# Substitutions in a minibinder against a TolC family protein

The target is a TolC family protein from a Deltaproteobacteria bacterium.

Target sequence: MILLLSALLSGPAAAAPGWTQILPLGVPQLAQGRPKPALIFGAPQLLGAAASTWAITEMREATFAGDVDRELNFRLISMGTVSFTAAFWFASVVESANHAEQAQAQAQAAMAWQSSRVELTSSVSER

Starting binder sequence: DEIEEAAAELEEAIEELAEAEASGEASPSEIRRLVIKVAAKLLKLFFKIFDGYLNEEFFEPYRNQ

Predicted starting complex, target first:
Amino acid sequence: MILLLSALLSGPAAAAPGWTQILPLGVPQLAQGRPKPALIFGAPQLLGAAASTWAITEMREATFAGDVDRELNFRLISMGTVSFTAAFWFASVVESANHAEQAQAQAQAAMAWQSSRVELTSSVSER
Amino acid sequence: DEIEEAAAELEEAIEELAEAEASGEASPSEIRRLVIKVAAKLLKLFFKIFDGYLNEEFFEPYRNQ
């Protein structure tokens, strides 16, 4: 509990290991300090998981009752909702990984630009 | 068997990512690639398990009669 909260509160940059980017429900984006993308990716995953649980439960009850038509209907629904959830999860992983790479590249470029500015200033001073 | 193969591929991808992070010398692009690779292997494993579950549950009640 405390270690998980500390990881989330510590911020996403250099302290966050890459494996946190595969976590579901918008956790990677929260670890990056970006609650808006966390909601965009996390809410569909949460809703999809709830819908999948519901559909699978209804499918099992239909199987027990011998209601073949209802079983098939909820089986198809569950396939769709599970696929929907997995698609958003994978998109979340790709998005968080892309963001982490871009953030590191921007930090490196900023440091290079600052070093270049210092070199330019020094060159002018030396004549 | 397909599930075991997919699990082995996932384990290998996870170890590759962990090694790259532990070294501290992996580029940001390499880390991104490895994270996406791990996610892809996990998704592959998940759907092989899910497909087996659906096929077994769908056919088993009707075939065992």

All structures and changes in binding described here come from calculation, and none has been measured.

## Mutant 1: R63→H

The binder substitution R63→H leaves predicted binding about where it is in the starting design, which serves as the baseline. It exchanges a long, positively charged side chain in the binder's C-terminal loop for a shorter, mostly neutral ring. Neither version can be placed on the target with confidence, so there are no reliable contacts to compare. R63 stays.

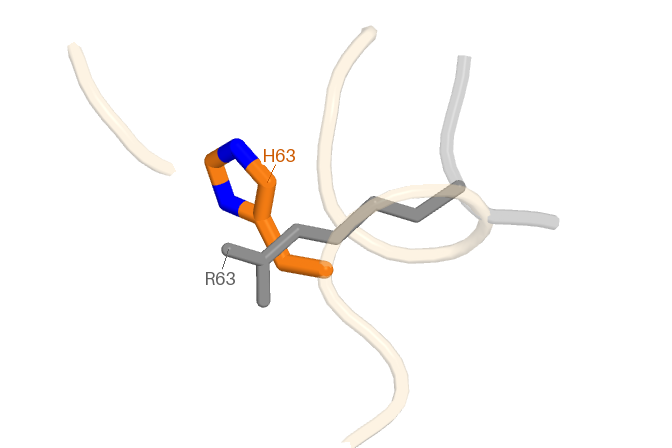
R63→H, with the old binder overlaid on the new pose, the old side chain gray and the new one orange; target residues, blue in close-ups, are too distant to appear here. These views use one predicted model apiece and draw its polar contacts as dashes; only those that persist from model to model count as bonds in the text.

## Mutant 2: E60→L and Y62→K

Together, E60→L and Y62→K rank about level with the baseline. In the same binder loop, an acid becomes hydrophobic and an aromatic residue becomes positively charged. The binder's position remains uncertain, and neither substitution is kept.

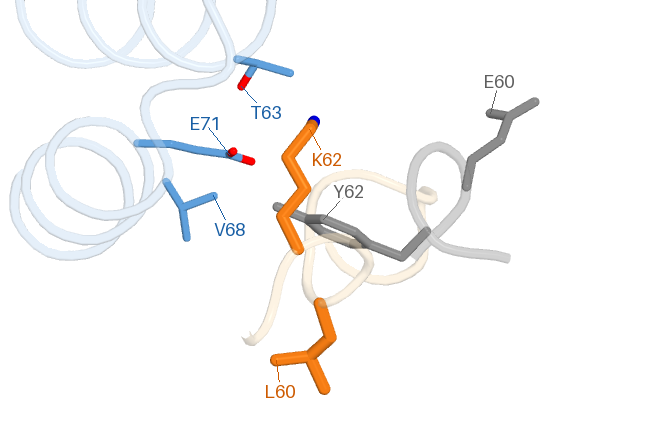
E60→L and Y62→K near target T63, V68 and E71, with the old binder overlaid on the new pose.

## Mutant 3: E60→L

On its own, E60→L brings no appreciable predicted change. Removing this negative charge from the loop still leaves the calculation without a dependable arrangement of the two proteins, and the starting design remains the baseline.

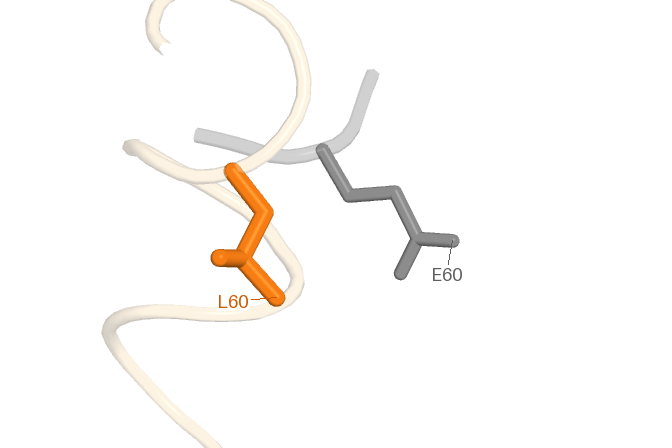
E60→L, with no target residue near enough to show.

## Mutant 4: S29→A

The calculation is indifferent to S29→A, near the start of the binder's second helix. Alanine generally suits a helix better than serine does, but the binding mode is as unresolved as before. Serine is retained.

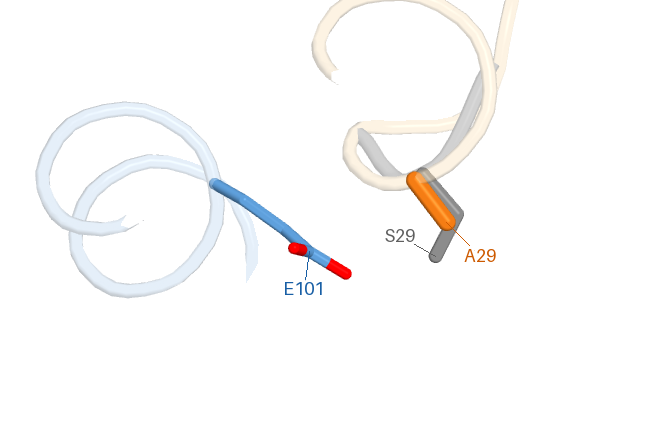
S29→A beside target E101.

## Mutant 5: I31→M

I31→M is predicted to strengthen binding. The binder now takes up a well-defined position, in which M31, on helix 2, rests against P17 in a target loop.

Both side chains are hydrophobic, but isoleucine branches close to the backbone, whereas methionine is longer and more flexible. That extra reach may let it fit against the nonpolar proline ring. With no trustworthy picture of the contacts made by I31, this explanation is tentative. M31 becomes part of the baseline.

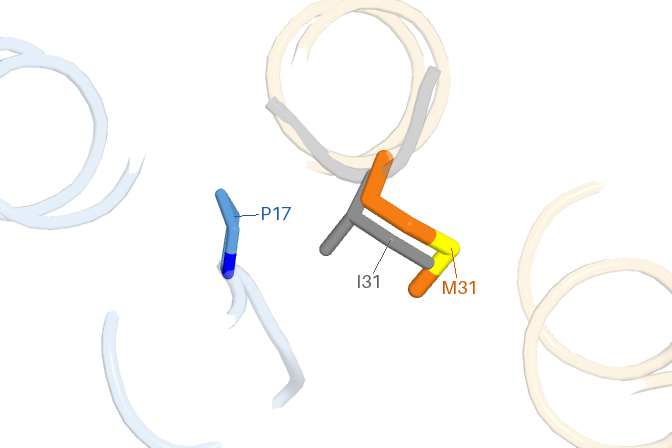
I31→M beside target P17.

## Mutant 6: Y62→K

With M31 in place, Y62→K leaves predicted affinity essentially unchanged. The binder's tyrosine lies against target V68, while the lysine finds no lasting partner. Elsewhere, binder L43 meets target W89, binder F47 meets target V82, and the backbone of binder L54 forms a hydrogen bond to target R75. These additions may offset the lost contact, but they bring no net advantage, and Y62 stays.

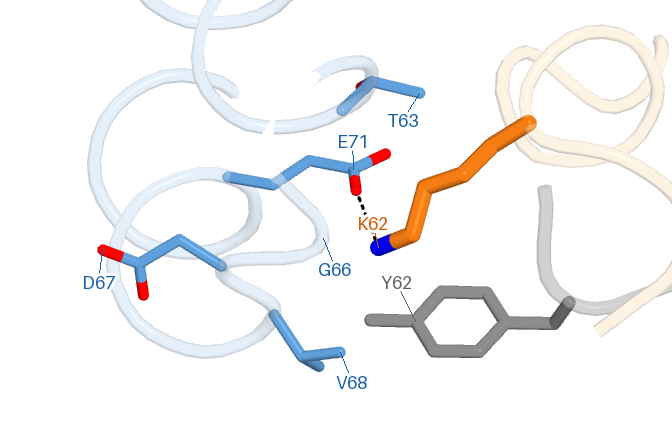
Y62→K with target T63, G66, D67, V68 and E71, the old binder overlaid on the new pose.

## Mutant 7: R63→H

R63→H ranks alongside the M31 baseline. Neither arginine nor histidine engages the target consistently, which fits the neutral result. Binder L43 again picks up target W89, so the appearance of that contact does not guarantee a predicted gain. The substitution is dropped.

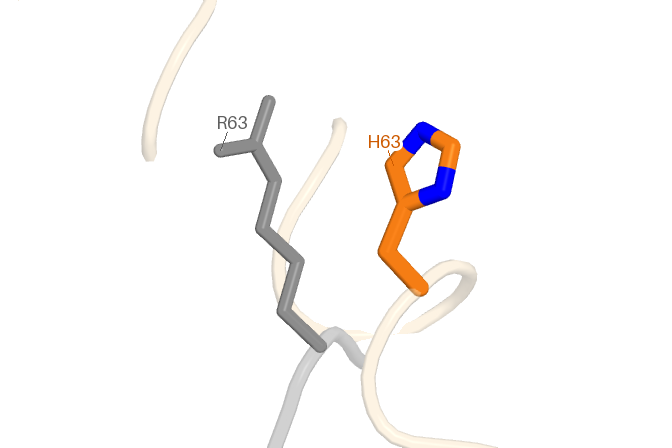
R63→H, with no target residue within drawing distance.

## Mutant 8: E60→L and P61→G

The pair E60→L and P61→G gives neither a predicted gain nor a predicted loss. Replacing proline with glycine should loosen the binder's loop, but neither position holds on to the target before or after. The contact between binder L43 and target W89 appears here too. The baseline is unchanged.

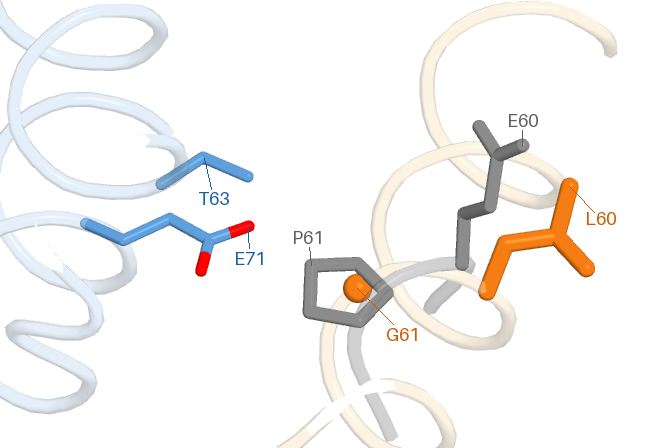
E60→L and P61→G near target T63 and E71.

## Mutant 9: E60→L

Predicted binding holds steady when E60→L alone is added to the M31 baseline. Like the glutamate, the leucine has no persistent target contact. A hydrophobic side chain generally needs a surface to bury itself against before it can help, and this one appears to find none. E60 stays.

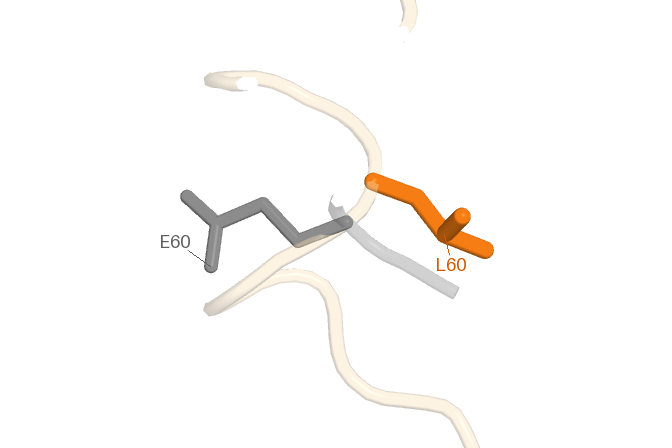
E60→L, with the old binder overlaid on the new pose and no target residue close enough to show.

## Mutant 10: F58→G

F58→G produces a predicted gain. In the baseline, this binder loop phenylalanine lies against target E71 and R75; glycine only grazes R75. Meanwhile, three hydrophobic contacts form along helix 2: binder L43 with target W89, binder F47 with target V82, and binder L54 with target M59.

One reading is that a bulky ring against this charged patch hinders the seating of the helix, and that a small, flexible residue relieves the obstruction. The first two contacts also arise with Y62→K without benefit, so they are unlikely to be the whole explanation. G58 joins M31 in the baseline.

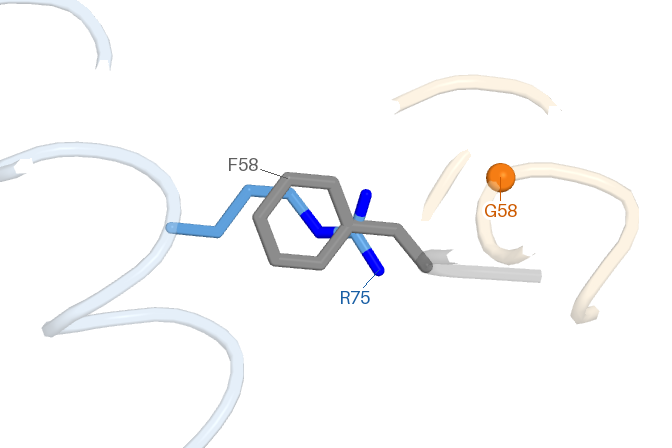
F58→G beside target R75, with the old binder overlaid on the new pose.

## Mutant 11: A18→S

A18→S makes little difference to predicted affinity. Alanine at this position in the binder's first helix only brushes target W19, and serine does the same. The added hydroxyl gains no evident partner, and A18 is retained.

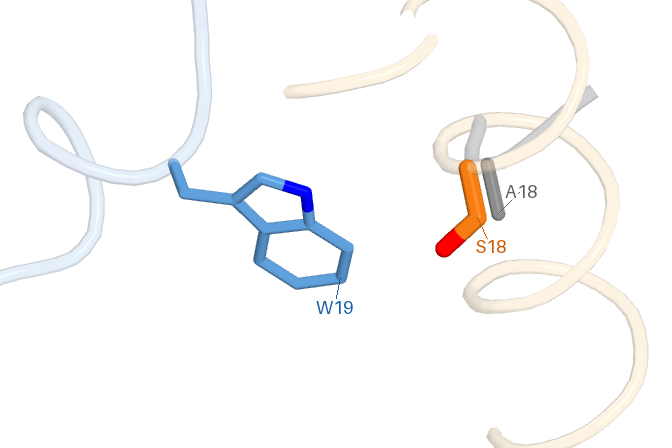
A18→S beside target W19.

## Mutant 12: F47→W

F47→W is predicted to weaken binding. On binder helix 2, phenylalanine sits against V82, S83 and A86 of a target helix. Tryptophan loses A86 and makes only glancing contact with target M79, V82 and S83.

The small target side chains seem to form a surface that accommodates one ring better than the larger fused pair. A new contact between binder F59 and target R75 does not make up the difference. A bigger hydrophobic residue need not pack more closely, and F47 stays.

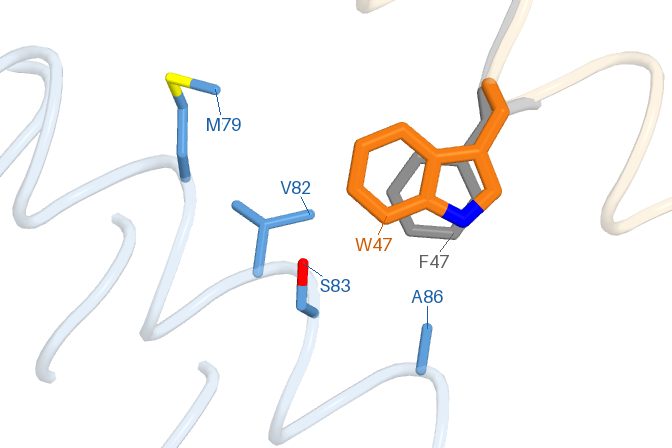
F47→W among target M79, V82, S83 and A86.

## Mutant 13: D1→S and G52→A

Combining D1→S with G52→A yields a large predicted gain. Neither binder position has a sustained contact with the target, before or after, and a hydrogen bond between binder S29 and target E101 disappears. The contacts do not explain the result.

An effect on the binder's own fold is plausible. Position 52 lies in helix 2, where alanine favors helical structure much more than glycine does, and serine at the N-terminus could alter local charge or how helix 1 begins. Because the substitutions are only tested together, neither can be given the credit. Both are carried forward with M31 and G58.

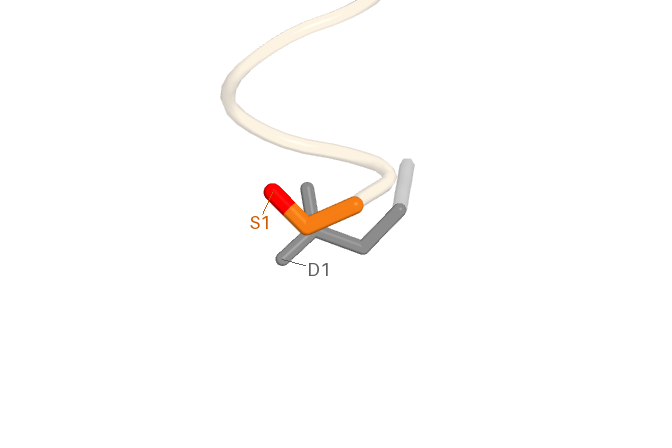
D1→S, with no target residue near enough to appear.

## Mutant 14: A18→S

On the updated baseline, A18→S is again neutral in the calculation. Either side chain just skims target W19, suggesting that this binder position remains at the margin of the interface. Serine is not adopted.

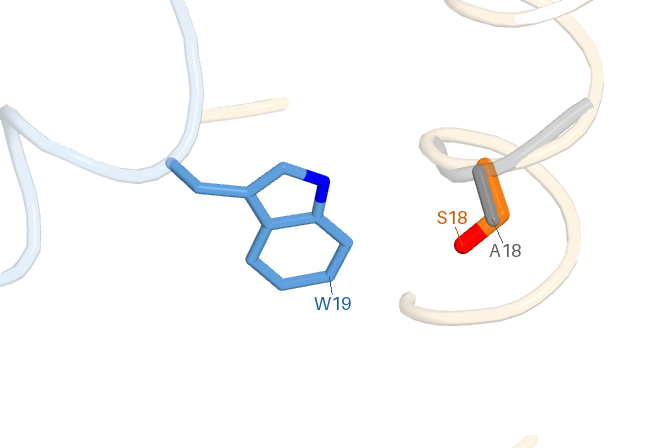
A18→S and the neighboring target residue W19.

## Mutant 15: L17→F and F46→Y

Predicted affinity is lower with L17→F and F46→Y. On binder helix 1, L17 rests on target W19; phenylalanine keeps that contact and also reaches target G18. On helix 2, position 46 meets target V82 with either ring. Elsewhere, binder E21 loses its hydrogen bond to target W19, while binder E57 gains a salt bridge to target R60.

The larger residue at 17 may disturb the arrangement around W19, or the tyrosine hydroxyl may be poorly suited to the nonpolar surroundings of V82. This mutant cannot separate the two possibilities, and both substitutions are discarded.

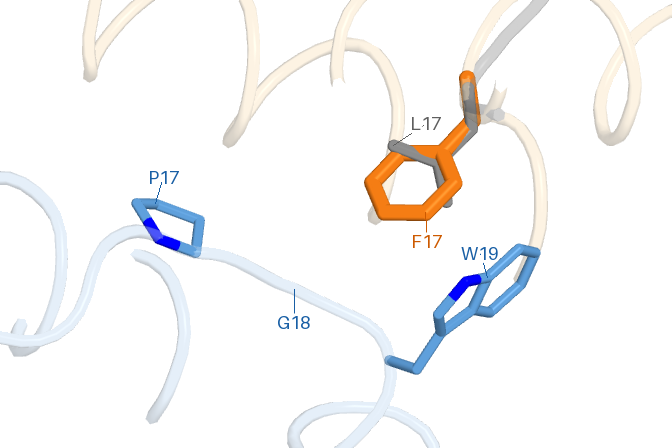
L17→F with target P17, G18 and W19.

## Mutant 16: F50→M

F50→M causes a large predicted loss. The phenylalanine on binder helix 2 spans target M79 and V82, whereas methionine retains only M79. Contacts also vanish toward the other end of the helix: binder R32 no longer leans on target P17, and binder V35 leaves target P17 and G18.

The broad, rigid ring may therefore help set the position of the whole helix, a job that a flexible chain does less well. Methionine is favored at 31 and disfavored at 50, which suggests that local shape matters as well as hydrophobicity. F50 stays.

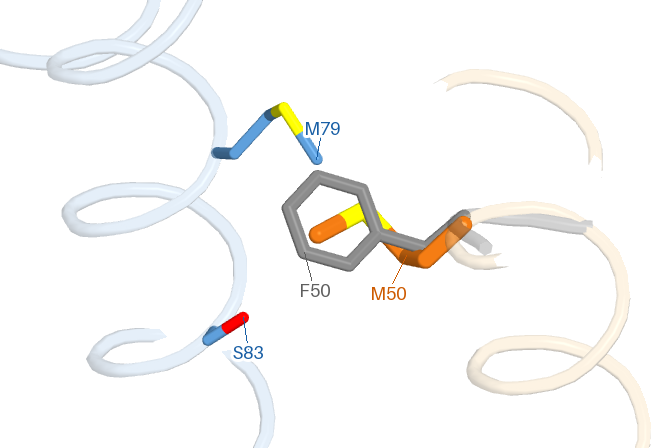
F50→M near target M79 and S83, with the old binder overlaid on the new pose.

## Mutant 17: R63→H

R63→H has no clear effect on predicted binding in this baseline either. Both side chains lack a stable target partner, so the charge at this binder loop position seems to matter little. Arginine remains.

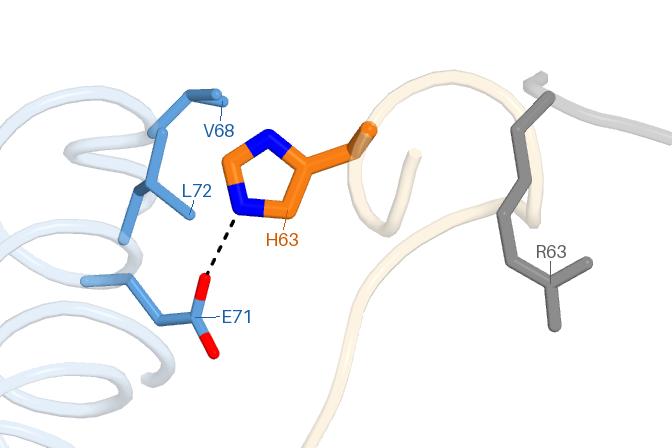
R63→H with target V68, E71 and L72, the old binder overlaid on the new pose.

## Mutant 18: E60→L

E60→L ranks about even with the baseline. The binder's glutamate has no regular contact, and leucine now lightly touches target R75. So marginal an encounter probably buries little surface, and the substitution is not kept.

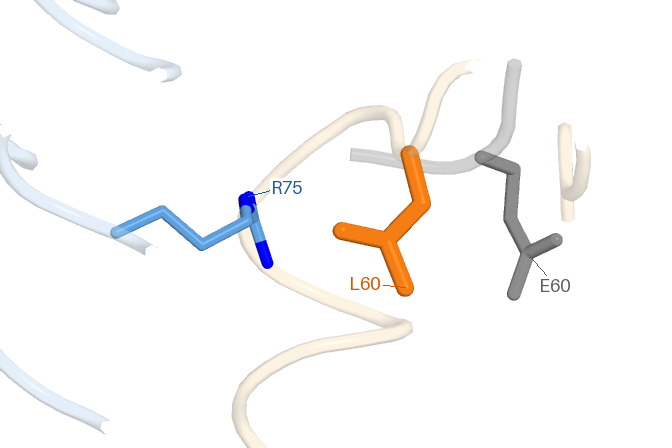
E60→L beside target R75, with the old binder overlaid on the new pose.

## Mutant 19: A18→S and R63→H

A18→S and R63→H together leave predicted affinity much the same, as each does separately. Binder position 18 still only brushes target W19, and position 63 remains unengaged. Neither is carried forward.

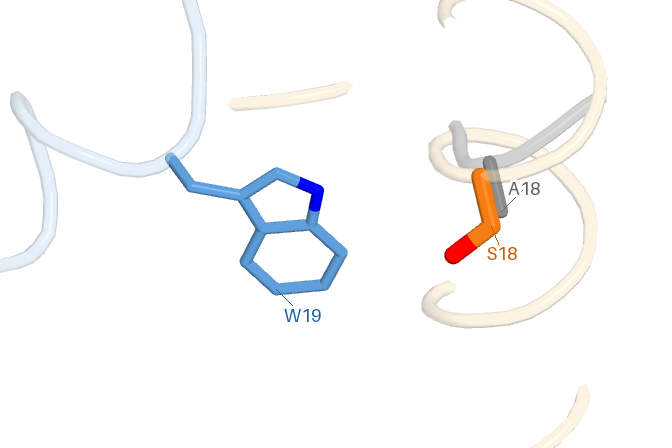
A18→S in the double mutant, beside target W19.

## The final design

The best design is mutant 13, which carries D1→S, I31→M, G52→A and F58→G. Its predicted binding is far stronger than that of the starting design, and its interface is modelled with confidence.

Final binder sequence: SEIEEAAAELEEAIEELAEAEASGEASPSEMRRLVIKVAAKLLKLFFKIFDAYLNEEGFEPYRNQ

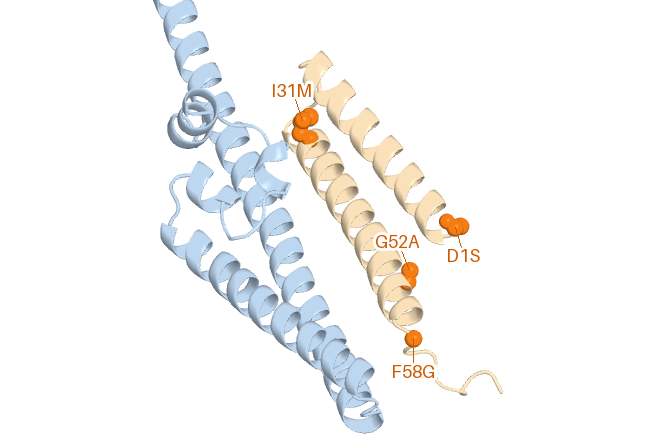
The final complex, with the target pale blue, the binder pale orange and the side chains that differ from the start shown as orange spheres.

## What this target wants from a binder

The predictions favor a long hydrophobic face on binder helix 2. At one end, F46, F47 and F50 together cover target M79, V82, S83 and A86. Phenylalanine is preferred to tryptophan at 47, and strongly preferred to methionine at 50. In the middle, binder I36, A39, A40, L42 and L43 lie along target W89, F90, V93 and V94, although substitutions there are untested.

Near the start of that helix, the calculation favors methionine over isoleucine at 31, against target P17. Binder R32 supplies polar contacts in the model, a hydrogen bond to target N98 and a salt bridge to target E101. Helix 1 holds target W19 through the aliphatic I14 and L17 and a hydrogen bond from E21. Enlarging binder L17 to phenylalanine together with F46 to tyrosine is disfavored.

Around the far end of helix 2, binder Y53, L54 and F59 extend the interface to target I56, M59 and T63. Here the predictions prefer glycine to a bulky ring at 58, and they strongly favor A52 in combination with S1, though neither of that pair contacts the target steadily. The substitutions tried at binder positions 18, 29 and 60 to 63 offer no predicted advantage.